# Tuning a helical minibinder against a hemerythrin domain

The starting design is a 73-residue minibinder that lays two helices across a largely helical face of its target, a hemerythrin domain-containing protein from Streptosporangiaceae.

Target sequence: MADDLQRALAVGNELIAIHARFRDQLATLRAQAAGHPPQLDMDLKTHCLTFCEALHEHHQGEDHIGFPLLEQHFPTLRPVLEKLRDEHVVVARIYHDLTEALRREDLRQLRADLDRLTAELESHFDYEEEQLVAALNQLPGPA

Starting design: DDDDDDDARYQKLLILILYRSIDYRLDVFFAFRRRRRRRGDDDDDDADDILYLLIFRSAFKALLKIIEDFIKR

Structure prediction before any mutation:
Amino acid sequence: MADDLQRALAVGNELIAIHARFRDQLATLRAQAAGHPPQLDMDLKTHCLTFCEALHEHHQGEDHIGFPLLEQHFPTLRPVLEKLRDEHVVVARIYHDLTEALRREDLRQLRADLDRLTAELESHFDYEEEQLVAALNQLPGPA
Amino acid sequence: DDDDDDDARYQKLLILILYRSIDYRLDVFFAFRRRRRRRGDDDDDDADDILYLLIFRSAFKALLKIIEDFIKR
């Protein structure tokens, strides 16, 4: 019974799933911006803002809850978690620039910021998944 | 040593709740997007979009604080 419940709580697999959703949203946003006329419409603006807020919240949950819990159970992950927190700062600078491009209605800058965000997030998500998925799946099994 | 197993189980569930809250925010956005597209393309109701963003931002901050307070035990 306990082993079946712990398998149902495969949190590392949920990390992969949420990252796949962010990848899909980002690809959709890049396609929207690439074909977009110069005047930004509200659909593109609200999609971009919603994406940035969701990404911000994902990283806030990691920085304040998920990473501290991982470090508590796996202290040797501390250097990995520090690197991931540093990458969250880089990502935040990019989506801040992206929201400023939206405010200025600067489509060219928006496209450039989406490209920068894509490159940074692909590297970030790959590294995080490589380093943390197994640890997340092992959290409820203290021996 | 005595009850660390129960704490670890609850901690894993808290992380799952955080991931699911992100999915929920995105699902609600796409539901609103589909409604706007069905109503037509000339409705510039920016106040509703801003209100949505503010409501979910506030809800997430509250969730995060509740979880942080629980963990500090």

All structures and outcomes here are computed predictions, plausible but unconfirmed by experiment.

Helix 1 supplies most of the interface. Its I15, L18, Y19, I22 and L26 form a hydrophobic stripe over target V11, L15, I18, A54, H58, I65 and L69. At one end, binder K12 reaches the target's C-terminal loop, and at the other, binder F29 and F30 meet target H47. Salt bridges border the stripe, tying binder R20 to target E14, binder D23 and D27 to target R21, binder R25 to target E57, and binder R33 and R37 to target D43. Helix 2 runs alongside, from target M42 to L69.

Each round makes substitutions in the incumbent, the best design so far, and is judged against it. Substitutions always name binder residues.

## 1. Y19F/K61R

Y19F/K61R improves predicted binding, and the pair enters the incumbent. Binder F19 lies against target V11, E14, L15 and H58 just as the tyrosine did, while position 61 on helix 2 has no stable partner before or after. Binder R33 also gains a hydrogen bond to the backbone of target D43. Removing a hydroxyl may make the ring cheaper to bury, though neither substitution is tested alone.

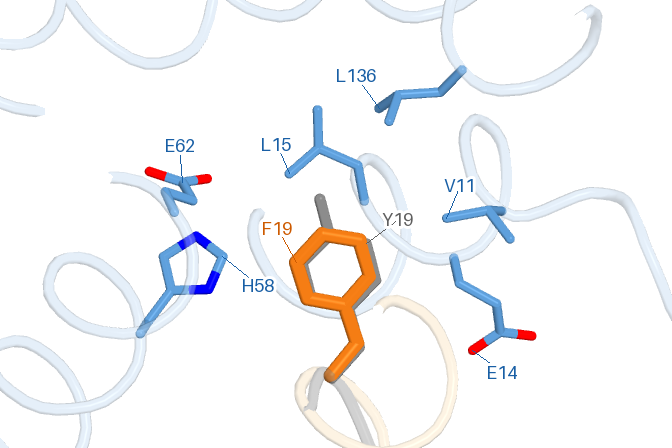
Y19F near target V11, E14, L15 and H58, with the old side chain gray, the new one orange and target residues blue. Throughout, dashed lines are the polar contacts of just the one model drawn; the text goes by what most predictions agree on, which may be fewer bonds.

## 2. L13V/R20Y

With L13V/R20Y, predicted binding is greatly reduced, and the binder can no longer be placed reliably. Binder L13 has no lasting target contact, whereas R20 pairs with target E14. Losing that charge pair is a plausible cause, but valine's poorer fit to a helix could also contribute.

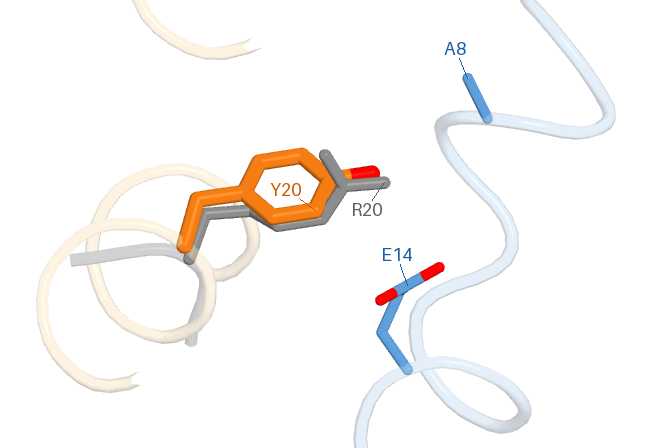
R20Y beside target A8 and E14.

## 3. K12R/F60Y

K12R/F60Y sharply reduces predicted binding and leaves no trustworthy bound structure. In the incumbent, K12 rests against target V11 and the C-terminal loop, hydrogen bonding to the backbone of target N137 and L139. Binder F60 lies on target E57. Both substitutions are conservative, and these contacts do not explain so large a loss.

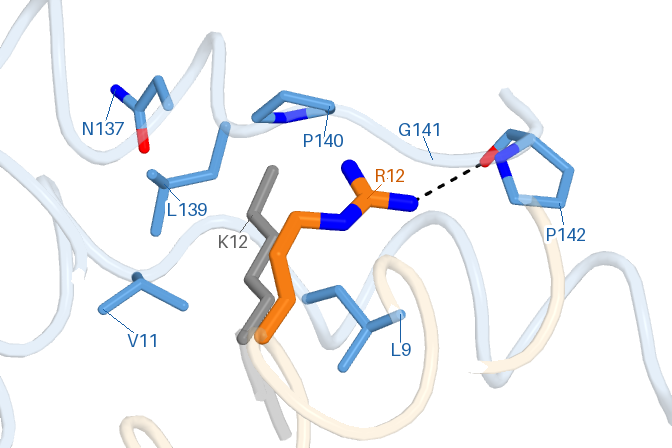
K12R among target V11, N137, L139, P140 and G141.

## 4. A8F/K12V

After A8F/K12V, predicted binding is greatly reduced, with the binder's placement uncertain. Binder A8 only grazes target H73 and P140, and phenylalanine needs much more room. Valine at position 12 cannot reproduce lysine's side-chain hydrogen bonds to the target backbone. Either change could unsettle this end of helix 1.

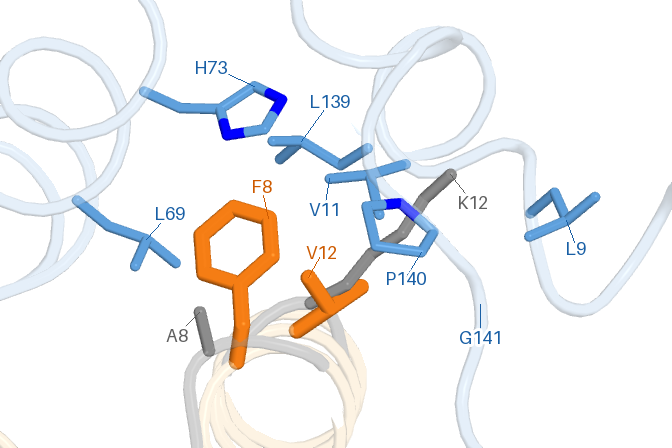
A8F and K12V near target V11, H73, L139 and P140.

## 5. R25G/R33I

R25G/R33I reduces predicted binding. Binder R25 covers target A54 and pairs with E57, while glycine holds on to neither. Binder I33 gives up arginine's contacts with target D43 and merely brushes T46. A new contact between binder F56 and target A54 evidently does not compensate. Thinner packing, the lost hold on target D43 and glycine's tendency to loosen helices are all possible causes.

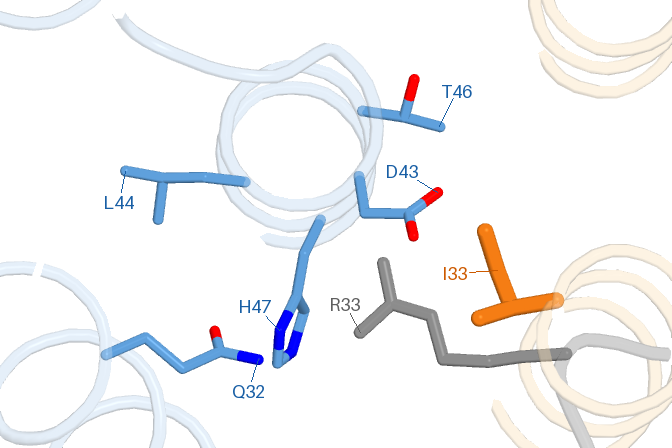
R33I near target Q32, D43, T46 and H47.

## 6. K12F/R25N

The pair K12F/R25N strongly reduces predicted binding, and no dependable complex emerges. Phenylalanine offers no side-chain donor to the backbone of target N137 and L139, and asparagine has less reach than arginine toward target A54 and E57. The shares of the two substitutions cannot be separated.

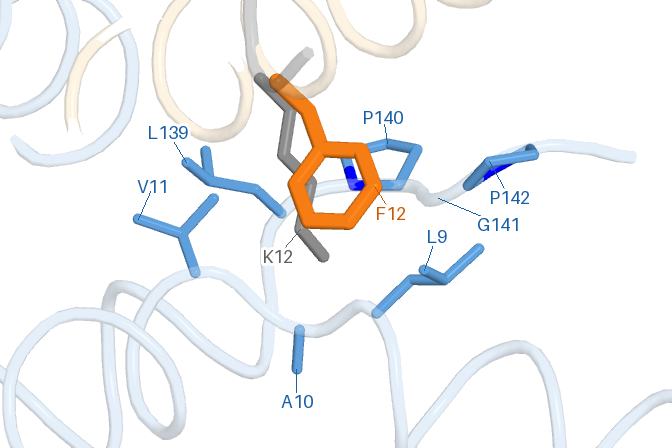
K12F beside target V11, L139, P140 and G141.

## 7. R25F/D49T

With R25F/D49T, predicted binding is improved, and both substitutions are carried forward. Position 25 trades its salt bridge to target E57 for a ring spread over target T50, E53 and A54. On helix 2, binder T49 still touches target T46 but lacks the aspartate's hydrogen bond.

The small side chain of target A54 and the carbon atoms of its neighbours plausibly make a good seat for a flat, nonpolar group. Credit remains with the pair, however, and other contacts shift too: binder R9 reaches target P142, binder R33 moves its hydrogen bond from target D43 to H47, and binder I22 leaves target F22.

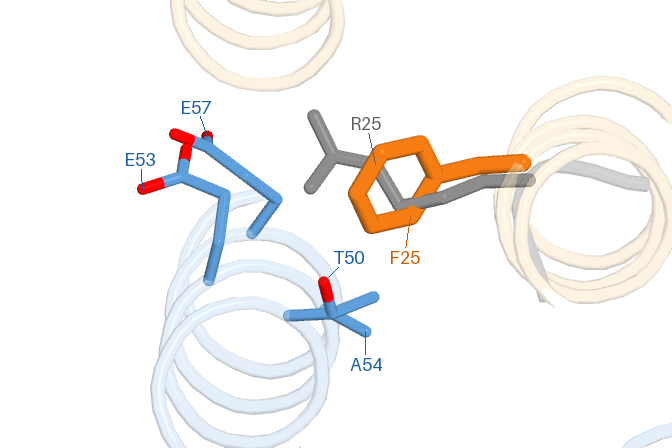
R25F with target T50, E53, A54 and E57.

## 8. L16W/R61Y

L16W/R61Y leaves predicted binding essentially unchanged, so the incumbent stays. Tryptophan keeps leucine's contacts with target V11 and E14, extends to A8 and L9, and hydrogen bonds to the backbone of target A8. Binder R61, which by now engages target H56 and E57, gives way to a tyrosine with no steady partner. The gain and loss may cancel, or both may matter little.

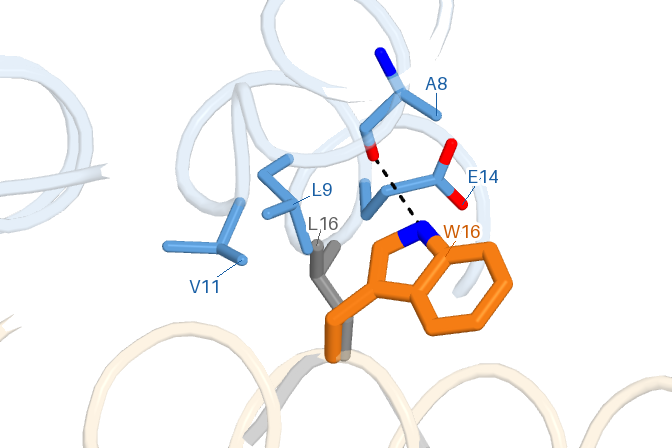
L16W beside target A8, L9, V11 and E14.

## 9. F29Y/D46A

F29Y/D46A improves predicted binding and gives the new incumbent. Binder Y29 retains the ring's packing against target T46, H47 and T50, adding hydrogen bonds to T46 and the backbone of H47. Binder position 46 touches target M42 as either aspartate or alanine.

The new hydrogen bonds are a tempting explanation. Yet alanine also favors a helix, suits a methionine neighbour and removes a charge from an acidic stretch of the binder, so either substitution could be responsible.

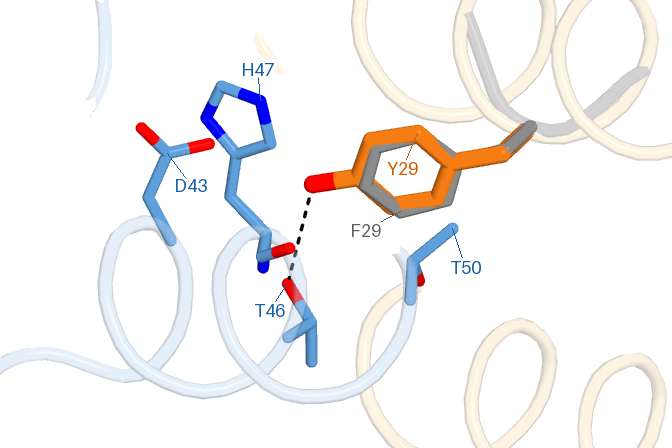
F29Y with target D43, T46, H47 and T50.

## 10. D23I/F60Y

Under D23I/F60Y, predicted binding is about the same, and neither substitution is kept. Binder D23 pairs with target R21 but also sits near the like charge of target E14. Isoleucine removes both attraction and repulsion and leans on target I18 and R21, perhaps an even trade. Binder Y60 rests on target E57 as phenylalanine does.

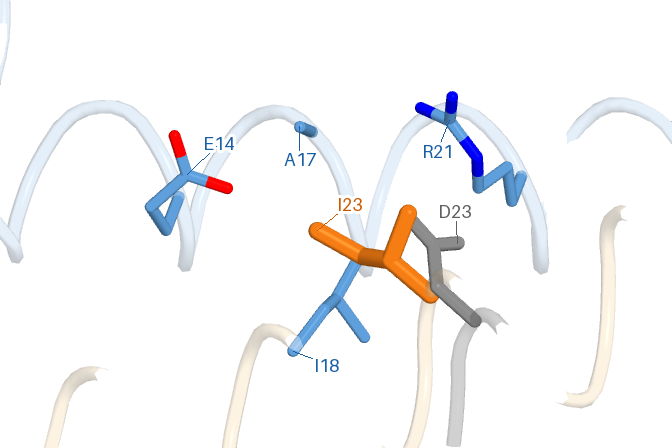
D23I among target E14, A17, I18 and R21.

## 11. F19W/E68V

F19W/E68V reduces predicted binding. Tryptophan keeps the contacts with target E14, L15 and H58, adds V11 and L136, and hydrogen bonds to H58. Binder position 68 stays on target I65, while binder L53 loses target T50. The added contacts do not account for the decline. The larger ring may crowd its site, or valine may weaken helix 2.

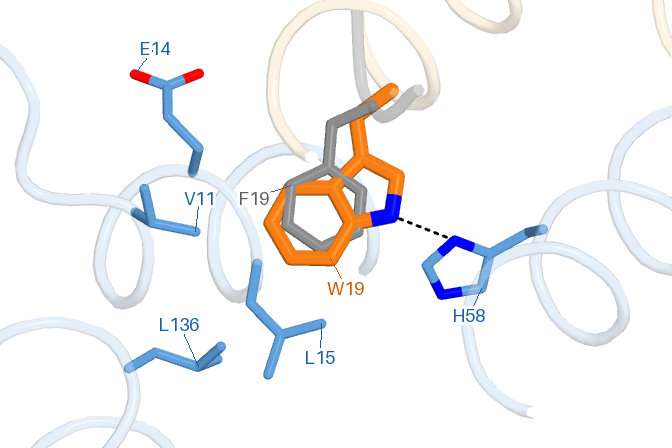
F19W among target V11, E14, L15, H58 and L136.

## 12. K12R/F60Y

On the present incumbent, K12R/F60Y leaves predicted binding effectively unchanged and is not adopted. Binder R12 preserves lysine's hydrogen bond to the backbone of target L139 and adds bonds to the backbone at N137 and P140. Binder Y60 adds one to the backbone of target E57.

The same pair causes a large loss in round 3, so its effect depends on the surrounding sequence. The substitutions adopted since then may make the interface more forgiving.

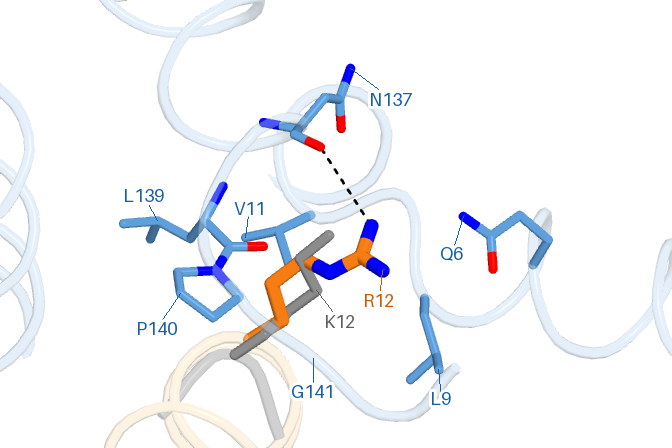
K12R near target V11, N137, L139, P140 and G141.

## 13. L18R/F30L

With L18R/F30L, predicted binding is severely reduced. Binder L18 fits against target G61 and I65, whereas arginine leaves I65 and forms a salt bridge with target E57. Binder F30 covers target Q25 and H47, but leucine only skims R21 and Q25. Binder Q11, I15 and I22 also lose contacts with target H73, L69 and I18, respectively. A new charge pair seems a poor exchange for packing disturbed along helix 1.

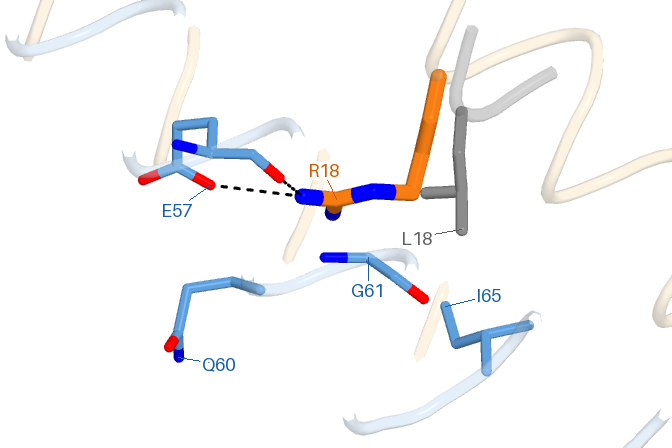
L18R beside target E57, Q60, G61 and I65.

## 14. K12R/R61H

K12R/R61H makes no appreciable difference to predicted binding, and the incumbent stands. Binder R12 again holds target V11 and the backbone of L139. Histidine at position 61 loses arginine's hydrogen bond to target H56 and its salt bridge to E57. Together with round 8, this suggests that those polar contacts from helix 2 are dispensable.

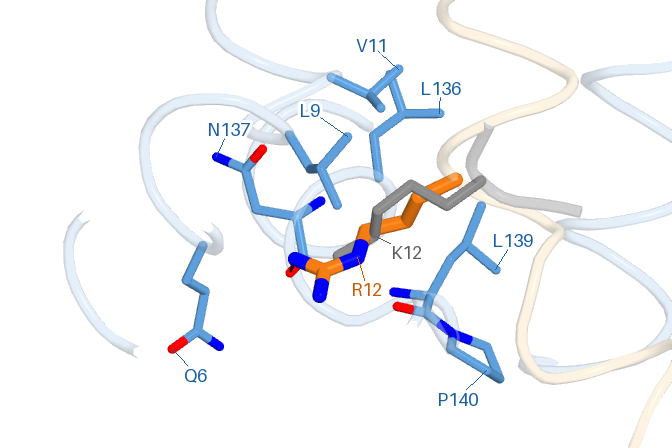
K12R with target V11, N137, L139 and P140.

## 15. A8V/Y29T

After A8V/Y29T, predicted binding holds level, and the pair is set aside. Binder V8 touches target P140 as alanine does. Binder T29 keeps only target T50, giving up tyrosine's packing and hydrogen bonds at T46 and H47. Nearby, binder R33 settles against target H47 and binder R36 against target D43, which may offset the missing ring.

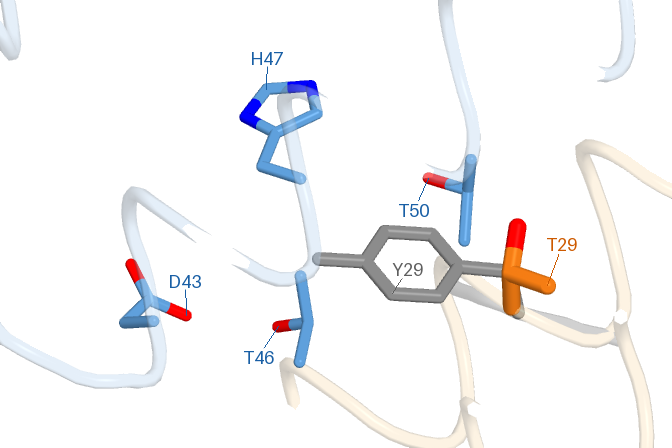
Y29T near target D43, T46, H47 and T50.

## 16. F25Y/L26E

F25Y/L26E drastically reduces predicted binding, leaving the bound arrangement unresolved. In the incumbent, F25 covers target T50, E53 and A54, and L26 sits among target R21, Q25 and A54. Glutamate puts a charge into the hydrophobic stripe, where shedding water probably costs more than target R21 could repay. The added hydroxyl at position 25 may contribute as well.

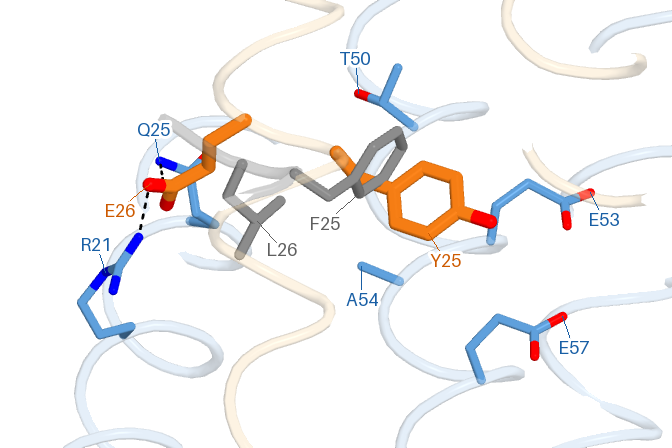
F25Y and L26E among target R21, Q25, T50, E53 and A54.

## 17. L16M/Y29F

With L16M/Y29F, predicted binding is practically unchanged, and the incumbent remains. Methionine takes over leucine's contacts with target V11 and E14. Phenylalanine keeps the ring against target T46, H47 and T50 without the hydrogen bonds. Those bonds therefore seem to add little, which hints that D46A matters in round 9, although it is never tested alone.

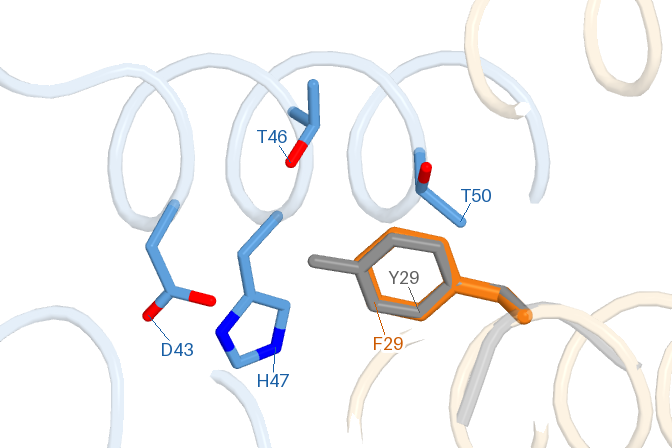
Y29F beside target D43, T46, H47 and T50.

## 18. I22T/D23I

I22T/D23I greatly reduces predicted binding. Binder I22 spans target I18, E57 and H58, while the smaller, more polar threonine reaches only I18. Binder I23 lies on target A17 and I18, with no salt bridge to R21. Because D23I is tolerated in round 10, suspicion falls on I22T or on the combination.

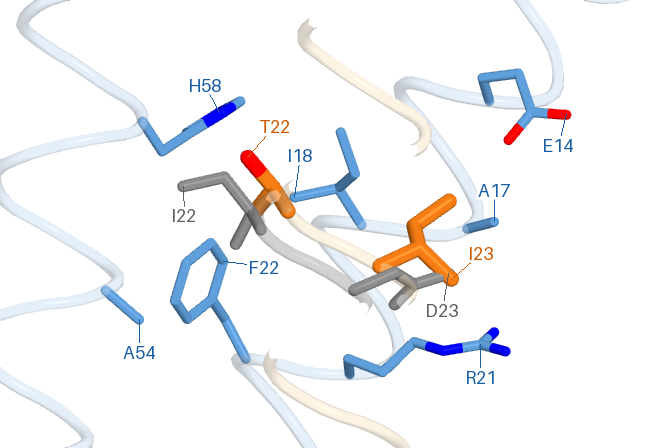
I22T and D23I near target A17, I18, R21 and H58.

## 19. L26E/R61G

For L26E/R61G, predicted binding is again heavily reduced, with no reliable placement of the binder. The substitutions remove the leucine among target R21, Q25 and A54 and the arginine that engages target H56 and E57. Other replacements of binder R61 are tolerated, whereas both designs with L26E fare badly. Glutamate is thus the likelier cause, although glycine could also loosen helix 2.

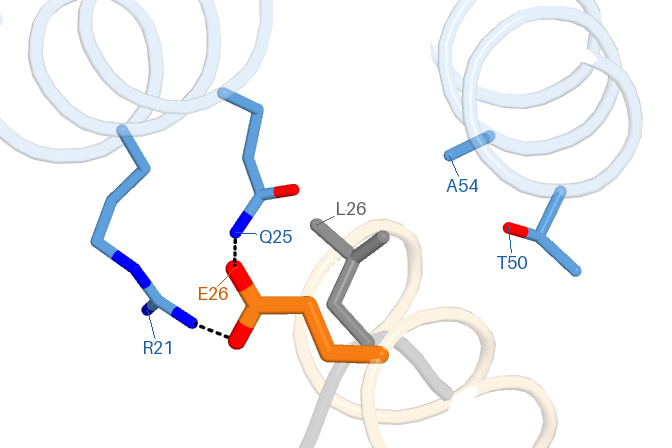
L26E among target R21, Q25, T50 and A54.

## The final design

The best design is the incumbent from round 9, which carries Y19F/R25F/F29Y/D46A/D49T/K61R. Its predicted binding is greatly improved over the start, and its interface is modelled with confidence.

Final design: DDDDDDDARYQKLLILILFRSIDYFLDVYFAFRRRRRRRGDDDDDAADTILYLLIFRSAFRALLKIIEDFIKR

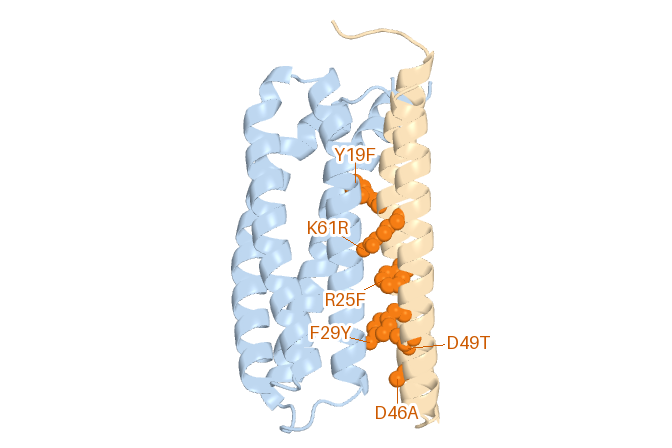
The whole final complex, with the target pale blue, the binder pale orange and side chains that differ from the start as orange spheres.

## What this target wants from a binder

The predictions favor a continuous nonpolar stripe on helix 1, made of binder I15, L18, F19, I22, F25, L26 and F30. Aliphatic side chains suit positions 18, 22 and 26. Phenylalanine is favored at 19, against target L15 and H58, at 25, over target T50 and A54, and at 30, beside target H47. Since substitutions come in pairs, each of these preferences is an inference.

Around the stripe, the favored designs keep a long, positively charged donor at binder position 12 for the backbone of the target's C-terminal loop, with lysine more dependable than arginine. They also keep arginines facing target E14 and D43, and have small, neutral residues at binder positions 46 and 49. Binder positions 16, 23, 29, 60 and 61 accept alternatives in at least some combinations.

The changes to avoid are those that accompany losses in predicted binding: charged or polar residues at binder positions 18, 22 and 26, a hydrophobic residue at 12, tryptophan at 19, glycine at 25, a smaller side chain at 30, and removal of arginine at 20 or 33. Overall, the predictions favor well-fitted nonpolar packing over extra hydrogen bonds or salt bridges.